Client: The target's very first residue, a methionine, shares the binding site with a helix from the far end of its chain. The target is a thioredoxin family protein from Microbacteriaceae, possibly just one domain of it.

Target sequence: MKLLFFASSFCEPCIQTRAVLDQASTLVPALTIAELDAVSHEAEAERAGIRSTPTVIVLDQDDAEVFRAEGVPTLNQVLVALAKAV

Starting minibinder: NLKKKVKKAYKGFDKAYKAFEKVGEKDVKAAEKARNAAKKYLDALRELLEDALENGGGEEDFDDTLAELLKDAIVKLDELNELLAEYKAKAAN

Computed backbone of the complex, before any changes:
């Protein structure tokens, strides 16, 4: 299970999102999180269609997107997304 | 309807997973049965919780008990998937 977290500097919602993702990673140890700065990784952000930060994307075992949230997701939204990906 | 589906799938999962635990990782058929039952249970839970999120608006309608069950099912299904992948890799030798 993979999760892409697009973030930026000086972004308070990104801080809140990171806290949610840390909780999810603790609950589901097999979760792999890649945090990408949307400015430093502009090409990746463009390919993923990132319009704002934070944006959270969950990929299944075939790297297909099963969930996307713009803004701060809840832990429960993340868990439901992981249920789709596993 | 969704709660009924979850309850039925839970009974199948609970039985198959307990049987898997008793025989351990050596029994591929017990692991396969547990994995298939876990997948059915997880899908039923996910449908129920997706409905709750859509109609209820977040954490308040997402019972902590249901979230814990979802997390537990995710972890167990992932472990069974990894175990079965290891069996297939060894059998291909």

How does the binder sit there?

Consultant: Its second and third helices, and the loop between them, face the target's helix around Val80 and nearby residues such as Met1 and Leu27. Every structure and outcome here is computed, with no measurement behind it. Each step is compared with the baseline, the best design so far.

Client: What about L53K, where the binder's leucine rests against the target's Gln77 and Val80?

Consultant: The substitution is predicted to be strongly deleterious, and no reliable binding pose emerges. A charged lysine is probably a poor partner for valine's hydrocarbon surface.

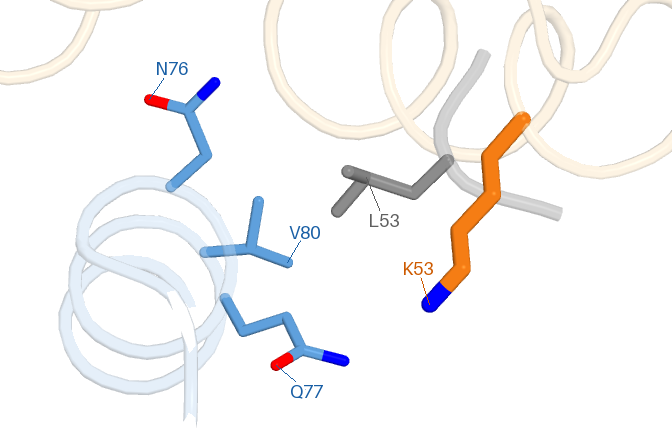
L53K near the target's Asn76, Gln77 and Val80, with the old side chain gray, the new one orange and target residues blue. Dashes in these pictures mark polar contacts in a single prediction; the text counts only contacts that most of the models share.

Client: And R46K with F62A? The binder's Arg46 touches the target's Ala83 and Lys84, while its loop residue Phe62 meets Asn76 and Val80.

Consultant: The pair is predicted to be deleterious. Lysine keeps only Ala83 and alanine just grazes Asn76, although the binder's Leu49 now reaches Val80 and its Leu53 reaches Asn76. Both new side chains are smaller, so lost packing at either could be responsible.

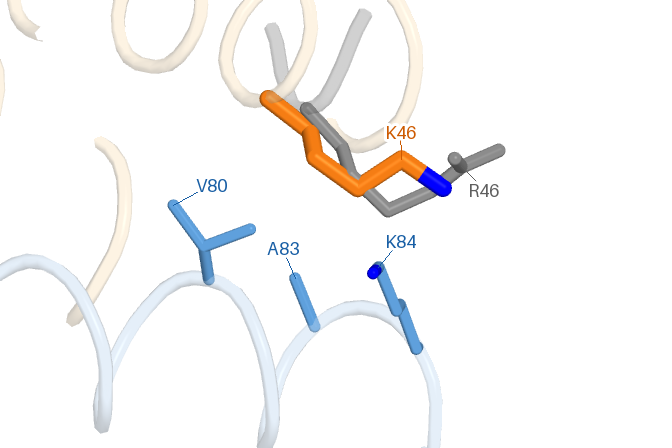
R46K beside the target's Val80, Ala83 and Lys84.

Client: Suppose R46Y replaces that arginine instead, and E59V replaces the loop glutamate lying against the target's Thr74.

Consultant: That is predicted to be highly deleterious. The binder has no dependable placement, so the contacts cannot show which substitution is at fault.

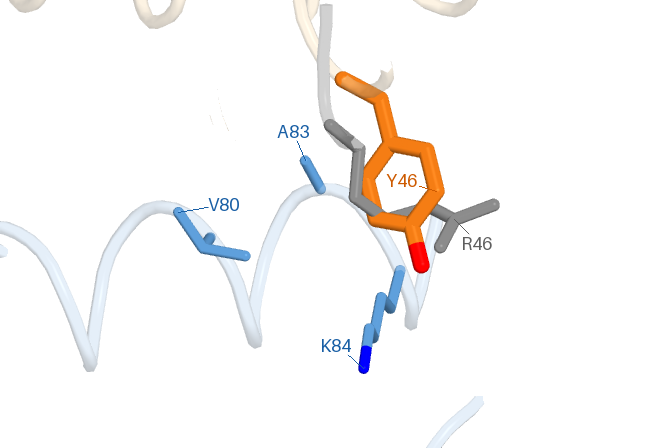
R46Y with the target's Val80, Ala83 and Lys84.

Client: How about L42F and D78M? The binder's Leu42, in its second helix, contacts the target's Ala83, and its Asp78, in the third, contacts Met1.

Consultant: The predicted effect is strongly deleterious, leaving the pose uncertain. Phenylalanine may crowd the close approach to Ala83, or methionine may be too long for the space by Met1.

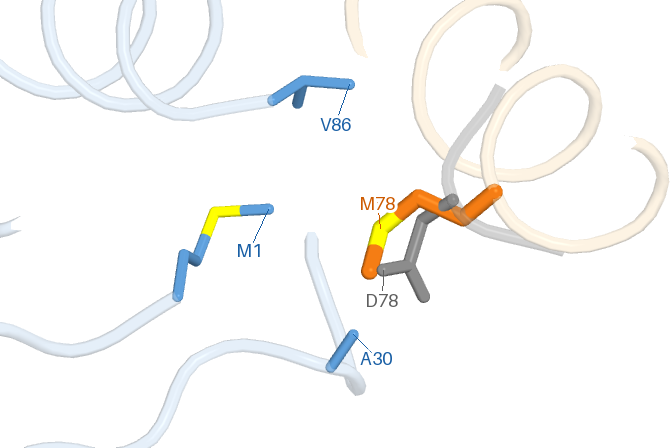
D78M near the target's Met1, Ala30 and Val86.

Client: E59Y changes the glutamate by the target's Thr74, and comes with V75L, where the binder's valine only brushes the target's Leu27, Val28 and Pro29. What happens?

Consultant: Together they are predicted to be deleterious. Leucine settles against Val28, but tyrosine finds no lasting partner. The binder's Phe62 also loses Val80 and its Ile74 loses Val28, so the larger side chains may be shifting the fit.

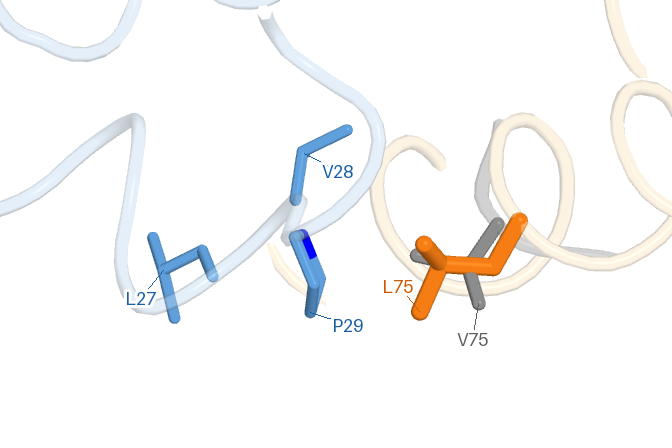
V75L facing the target's Leu27, Val28 and Pro29.

Client: What of E50Y with D78F? The binder's Glu50 touches the target's Val80 and forms a salt bridge with Lys84, and Asp78 adjoins the target's Met1.

Consultant: This step is predicted to be severely deleterious, with no trustworthy pose. Two acids become bulky aromatics, so crowding and the loss of a charge pair are both plausible causes.

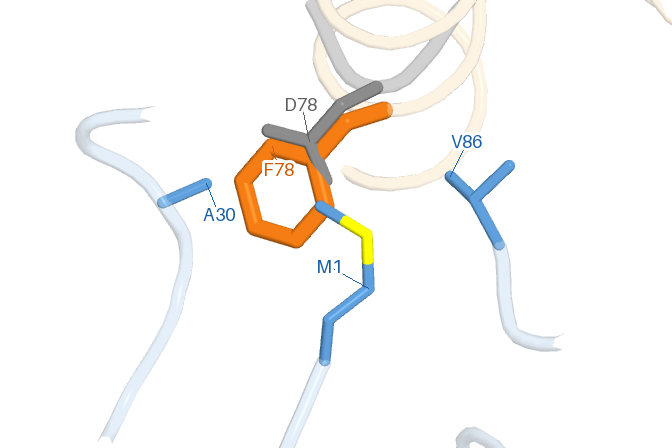
D78F alongside the target's Met1, Ala30 and Val86.

Client: Take R46M with E59H, at the binder positions touching the target's Ala83 and Lys84, and its Thr74, respectively.

Consultant: The combination is predicted to be deleterious. Methionine keeps arginine's partners and adds Val80, but the binder's Glu50 loses Val80, and histidine makes no stable contact. Methionine may simply displace its neighbor, though its effect cannot be separated from histidine's.

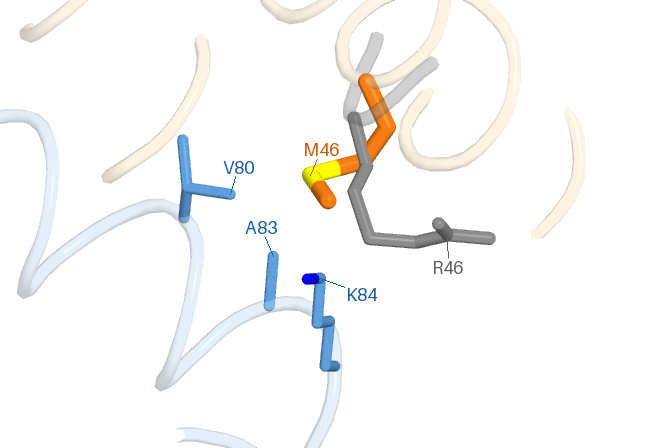
R46M next to the target's Val80, Ala83 and Lys84.

Client: What does I74V do alone? The binder's Ile74, in the third helix, nestles among the target's Met1, Val28, Leu82, Ala83 and Val86.

Consultant: Removing that one methyl group is predicted to be strongly deleterious. Valine retains Met1, Ala83 and Val86 but no longer reaches Val28 or Leu82, while the binder's Leu70 picks up Ala83. The likely cause is an underfilled hydrophobic pocket.

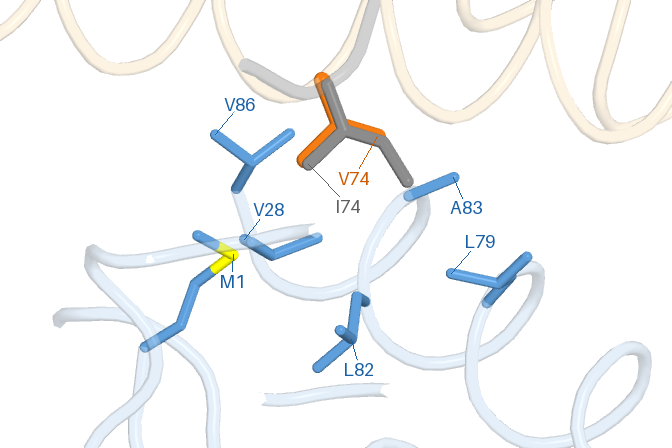
I74V among the target's Met1, Val28, Leu79, Leu82, Ala83 and Val86.

Client: And E50L with L70H? The binder's Glu50 pairs with the target's Lys84 and touches Val80, and its Leu70 lies over Leu79 and Val80.

Consultant: They are predicted to be very deleterious, and no convincing complex forms. One removes the salt bridge and the other puts a polar ring on a hydrophobic patch; either might be enough.

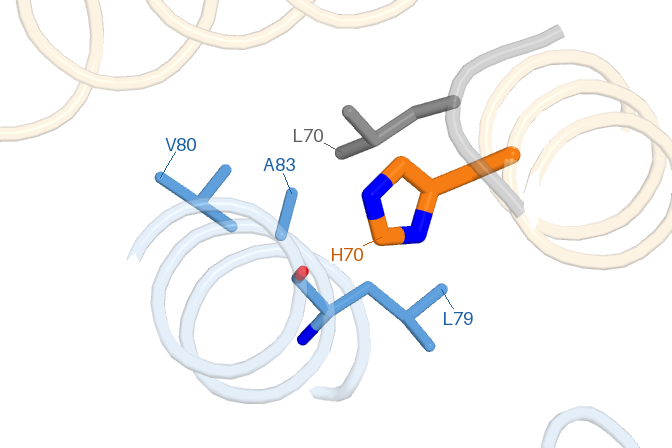
L70H by the target's Leu79, Val80 and Ala83.

Client: The binder's Lys71 leans on the target's Leu27. How does K71R fare?

Consultant: It is predicted to be neutral. Arginine makes the same contact, presumably because both residues offer a long hydrocarbon stem with a positive tip.

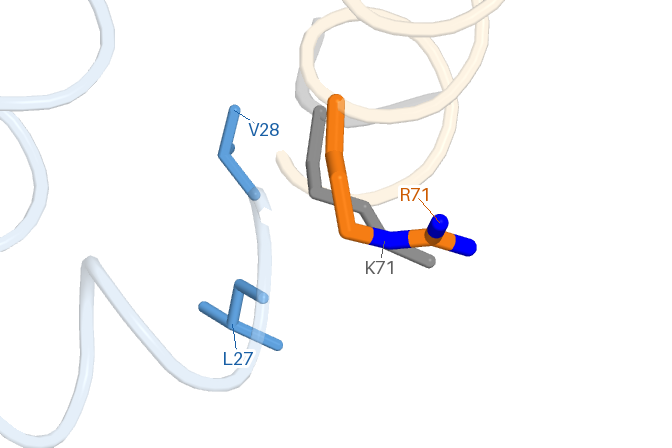
K71R near the target's Leu27 and Val28.

Client: Consider L42F with L53Q, changing the binder's leucine by the target's Ala83 and the one by Gln77 and Val80.

Consultant: This pairing is predicted to be strongly deleterious and yields no clear pose. Glutamine, like lysine earlier, makes position 53 polar, which may be the trouble. But Phe42 has also appeared in another poor variant, so neither can be singled out.

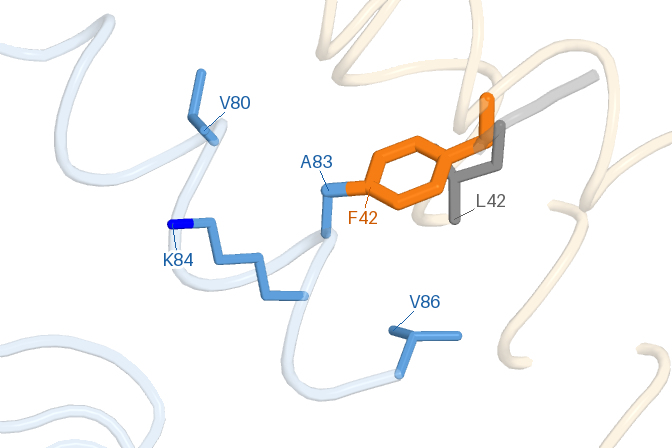
L42F with the target's Val80, Ala83, Lys84 and Val86.

Client: What about N1G with I74L? The binder's Asn1 has no regular contact with the target, while its Ile74 fills the pocket around the target's Leu82.

Consultant: The result is predicted to be highly deleterious, with the binder's position unresolved. Leucine matches isoleucine in size but branches farther from the backbone, so a shape mismatch is the likelier explanation, although N1G is not tested separately.

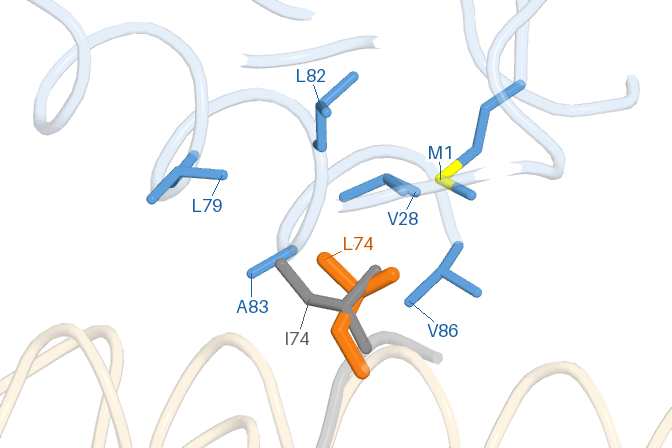
I74L amid the target's Met1, Val28, Leu79, Leu82, Ala83 and Val86.

Client: Now K71R is combined with D78N, at the binder positions touching the target's Leu27 and Met1. What is the effect?

Consultant: It is predicted to be strongly beneficial, and both substitutions enter the baseline. Arg71 still rests on Leu27 and now hydrogen bonds to its backbone, while Asn78 touches Val86 as well as Met1. In the binder's loop, Asp61 and the backbone of Phe62 gain hydrogen bonds to the target's Asn76.

Since K71R alone is neutral, the gain seems to need D78N, by itself or together with arginine. Asparagine keeps aspartate's size but drops its charge, which may suit these nonpolar neighbors without the bulk of methionine or phenylalanine.

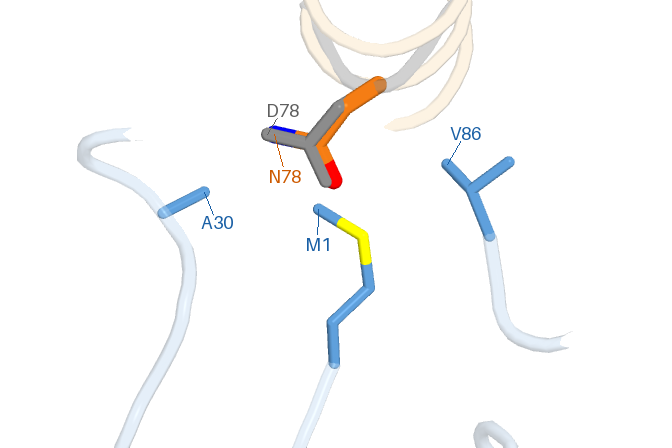
D78N beside the target's Met1, Ala30 and Val86.

Client: What follows from A37K? The binder's Ala37 is in the second helix and has no persistent target contact.

Consultant: This one is predicted to be beneficial and joins the baseline. Lysine makes no lasting contact either. Elsewhere, the binder's Leu42 gains the target's Val86, Arg46 gains Val80, and Glu59 hydrogen bonds to Thr74. Meanwhile the binder's Leu53 loses Val80, Ile74 loses Val28, and Asp61 gives up its bond to Asn76. The effect appears indirect, and the contacts do not explain it.

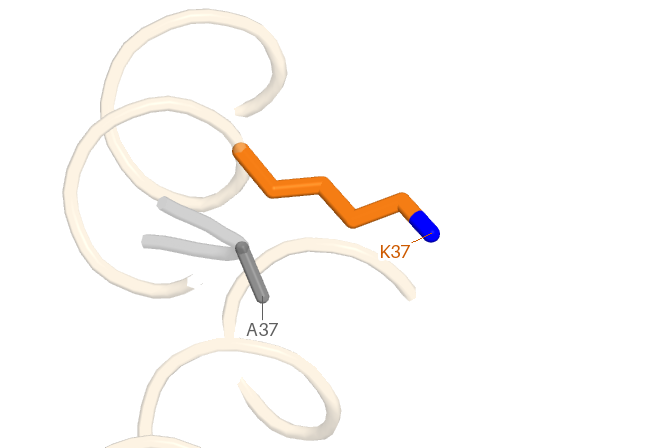
A37K, with no target residue close enough to draw.

Client: In this baseline, the binder's Ile74 contacts the target's Met1, Leu79, Leu82 and Ala83. What about I74Q?

Consultant: Glutamine there is predicted to be severely deleterious, and no credible pose remains. Burying an amide among nonpolar side chains probably costs it hydrogen bonds to water with little in return.

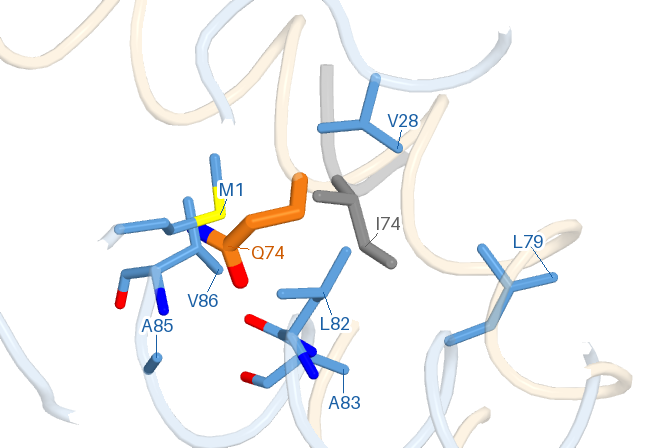
I74Q laid onto the baseline's pose, with the target's Met1, Val28, Leu79, Leu82, Ala83, Ala85 and Val86.

Client: And R46H with F62I? The binder's Arg46 now spans the target's Val80, Ala83 and Lys84. Its Phe62 touches Asn76 and Val80, with a backbone hydrogen bond to Asn76.

Consultant: The two are predicted to be neutral overall, so the baseline stands. Histidine touches Val80 and Lys84 and hydrogen bonds to Val80's backbone, while isoleucine keeps only a packing contact with Asn76. Among other shifts, the binder's Lys39 bonds to the backbone of the target's Val86, and Glu50 loses its salt bridge. Gains and losses seem to cancel.

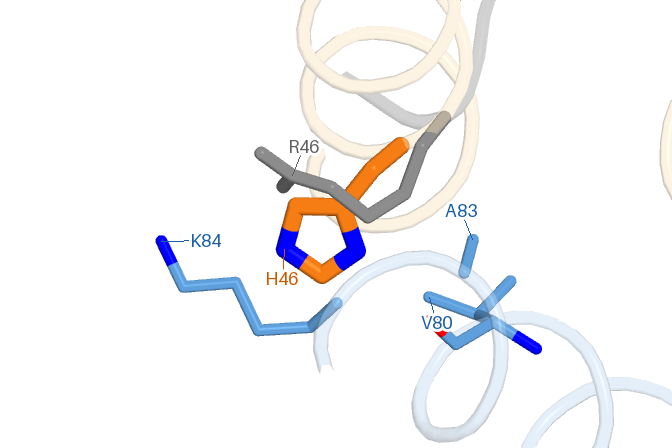
R46H by the target's Val80, Ala83 and Lys84.

Client: The binder's Glu59 now touches and hydrogen bonds to the target's Thr74 and Asn76. What does E59P do?

Consultant: The prediction is neutral, and the baseline is unchanged. Proline has no sustained target contact, while the binder's Leu53 regains Val80. Glutamate's bonds look dispensable here, perhaps because proline stiffens the loop in compensation. Losing its contacts therefore need not explain the earlier results at position 59.

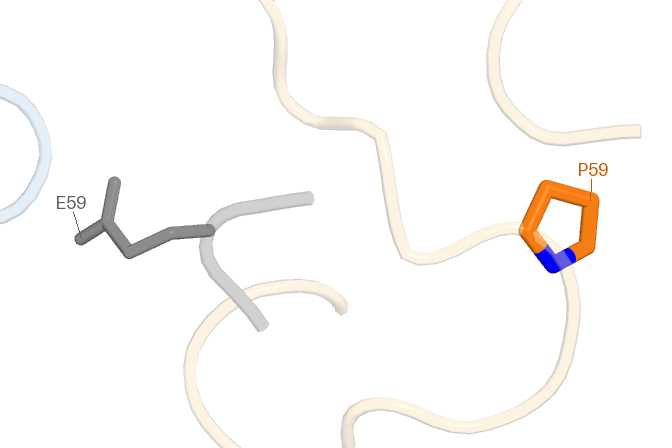
E59P, with the old binder laid onto the new pose and no target residue near enough to show.

Client: How about K11S, in the binder's first helix, where lysine has no consistent target contact?

Consultant: It too is predicted to be neutral and is not kept. Serine also stays clear of the target, so this position probably matters little to the interface.

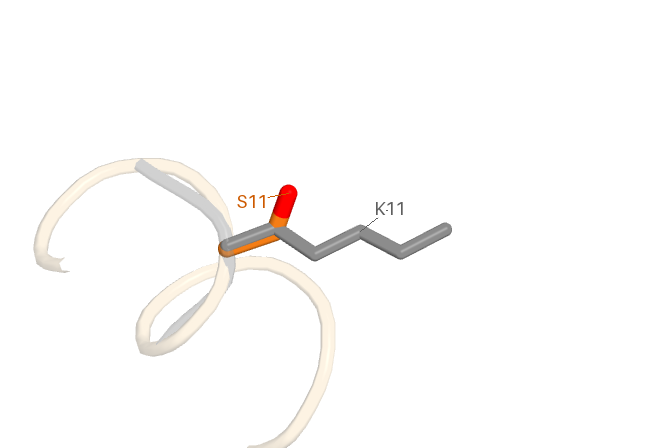
K11S, with no target residue within drawing range.

Client: And L77I, where the binder's leucine meets the target's Val86?

Consultant: A neutral effect is predicted, leaving the baseline as it is. Isoleucine keeps that contact. The binder's Lys39 gains hydrogen bonds to the backbones of the target's Ala83 and Val86, while Leu42 loses both residues. This spot seems to accept either hydrophobic shape.

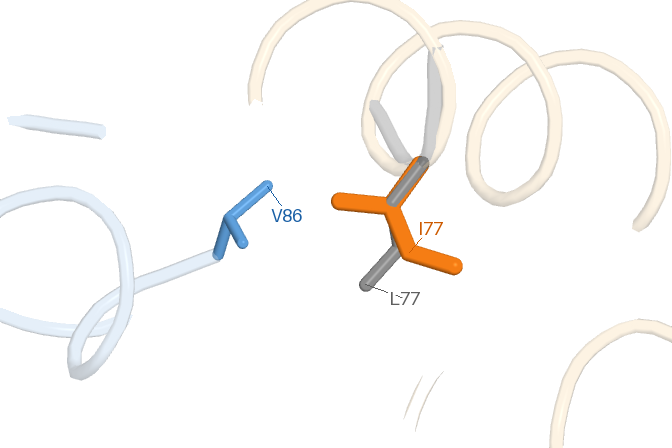
L77I next to the target's Val86.

Client: Which design comes out best overall?

Consultant: The one carrying A37K, K71R and D78N. Together they are predicted to be strongly beneficial relative to the start, and the interface is modelled with confidence.

Final sequence: NLKKKVKKAYKGFDKAYKAFEKVGEKDVKAAEKARNKAKKYLDALRELLEDALENGGGEEDFDDTLAELLRDAIVKLNELNELLAEYKAKAAN

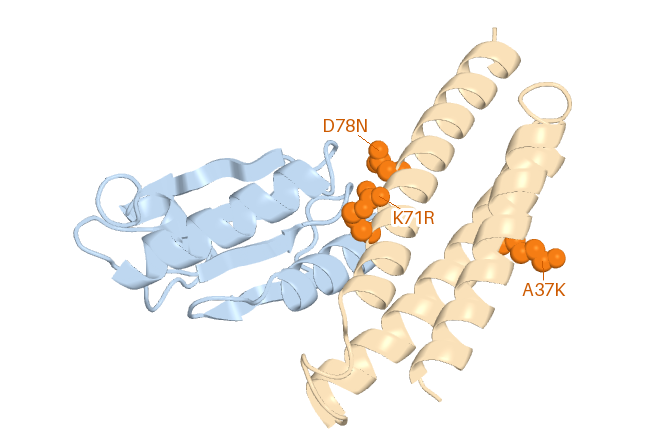
The whole final complex, with the target pale blue, the binder pale orange and side chains that differ from the start as orange spheres.

Client: So what does this target want from a binder?

Consultant: The predictions favor a closely fitted hydrophobic center. The clearest preferences are isoleucine at binder position 74, against the target's Met1, Leu79, Leu82 and Ala83, and leucine at 53, by its Asn76 and Gln77. The binder's Leu70, over Leu79 and Val80, and Leu42, by Ala83 and Val86, also look worth keeping, though they are only changed in pairs. Position 77 accepts leucine or isoleucine.

Around that center, the predictions favor a small, uncharged asparagine at 78 by the target's Met1, together with arginine at 71 reaching Leu27's backbone. Lysine at 37 helps for unclear reasons. The binder's Arg46 and Phe62 cover Val80 and its Glu50 pairs with Lys84, but neither that salt bridge nor Glu59's hydrogen bonds appear indispensable.

They argue against shrinking, reshaping or adding polarity at 74, and against polar residues at 53. On weaker evidence from paired substitutions, they also disfavor bulky side chains at 42 and 78, hydrophobic ones at 50, and histidine at 70.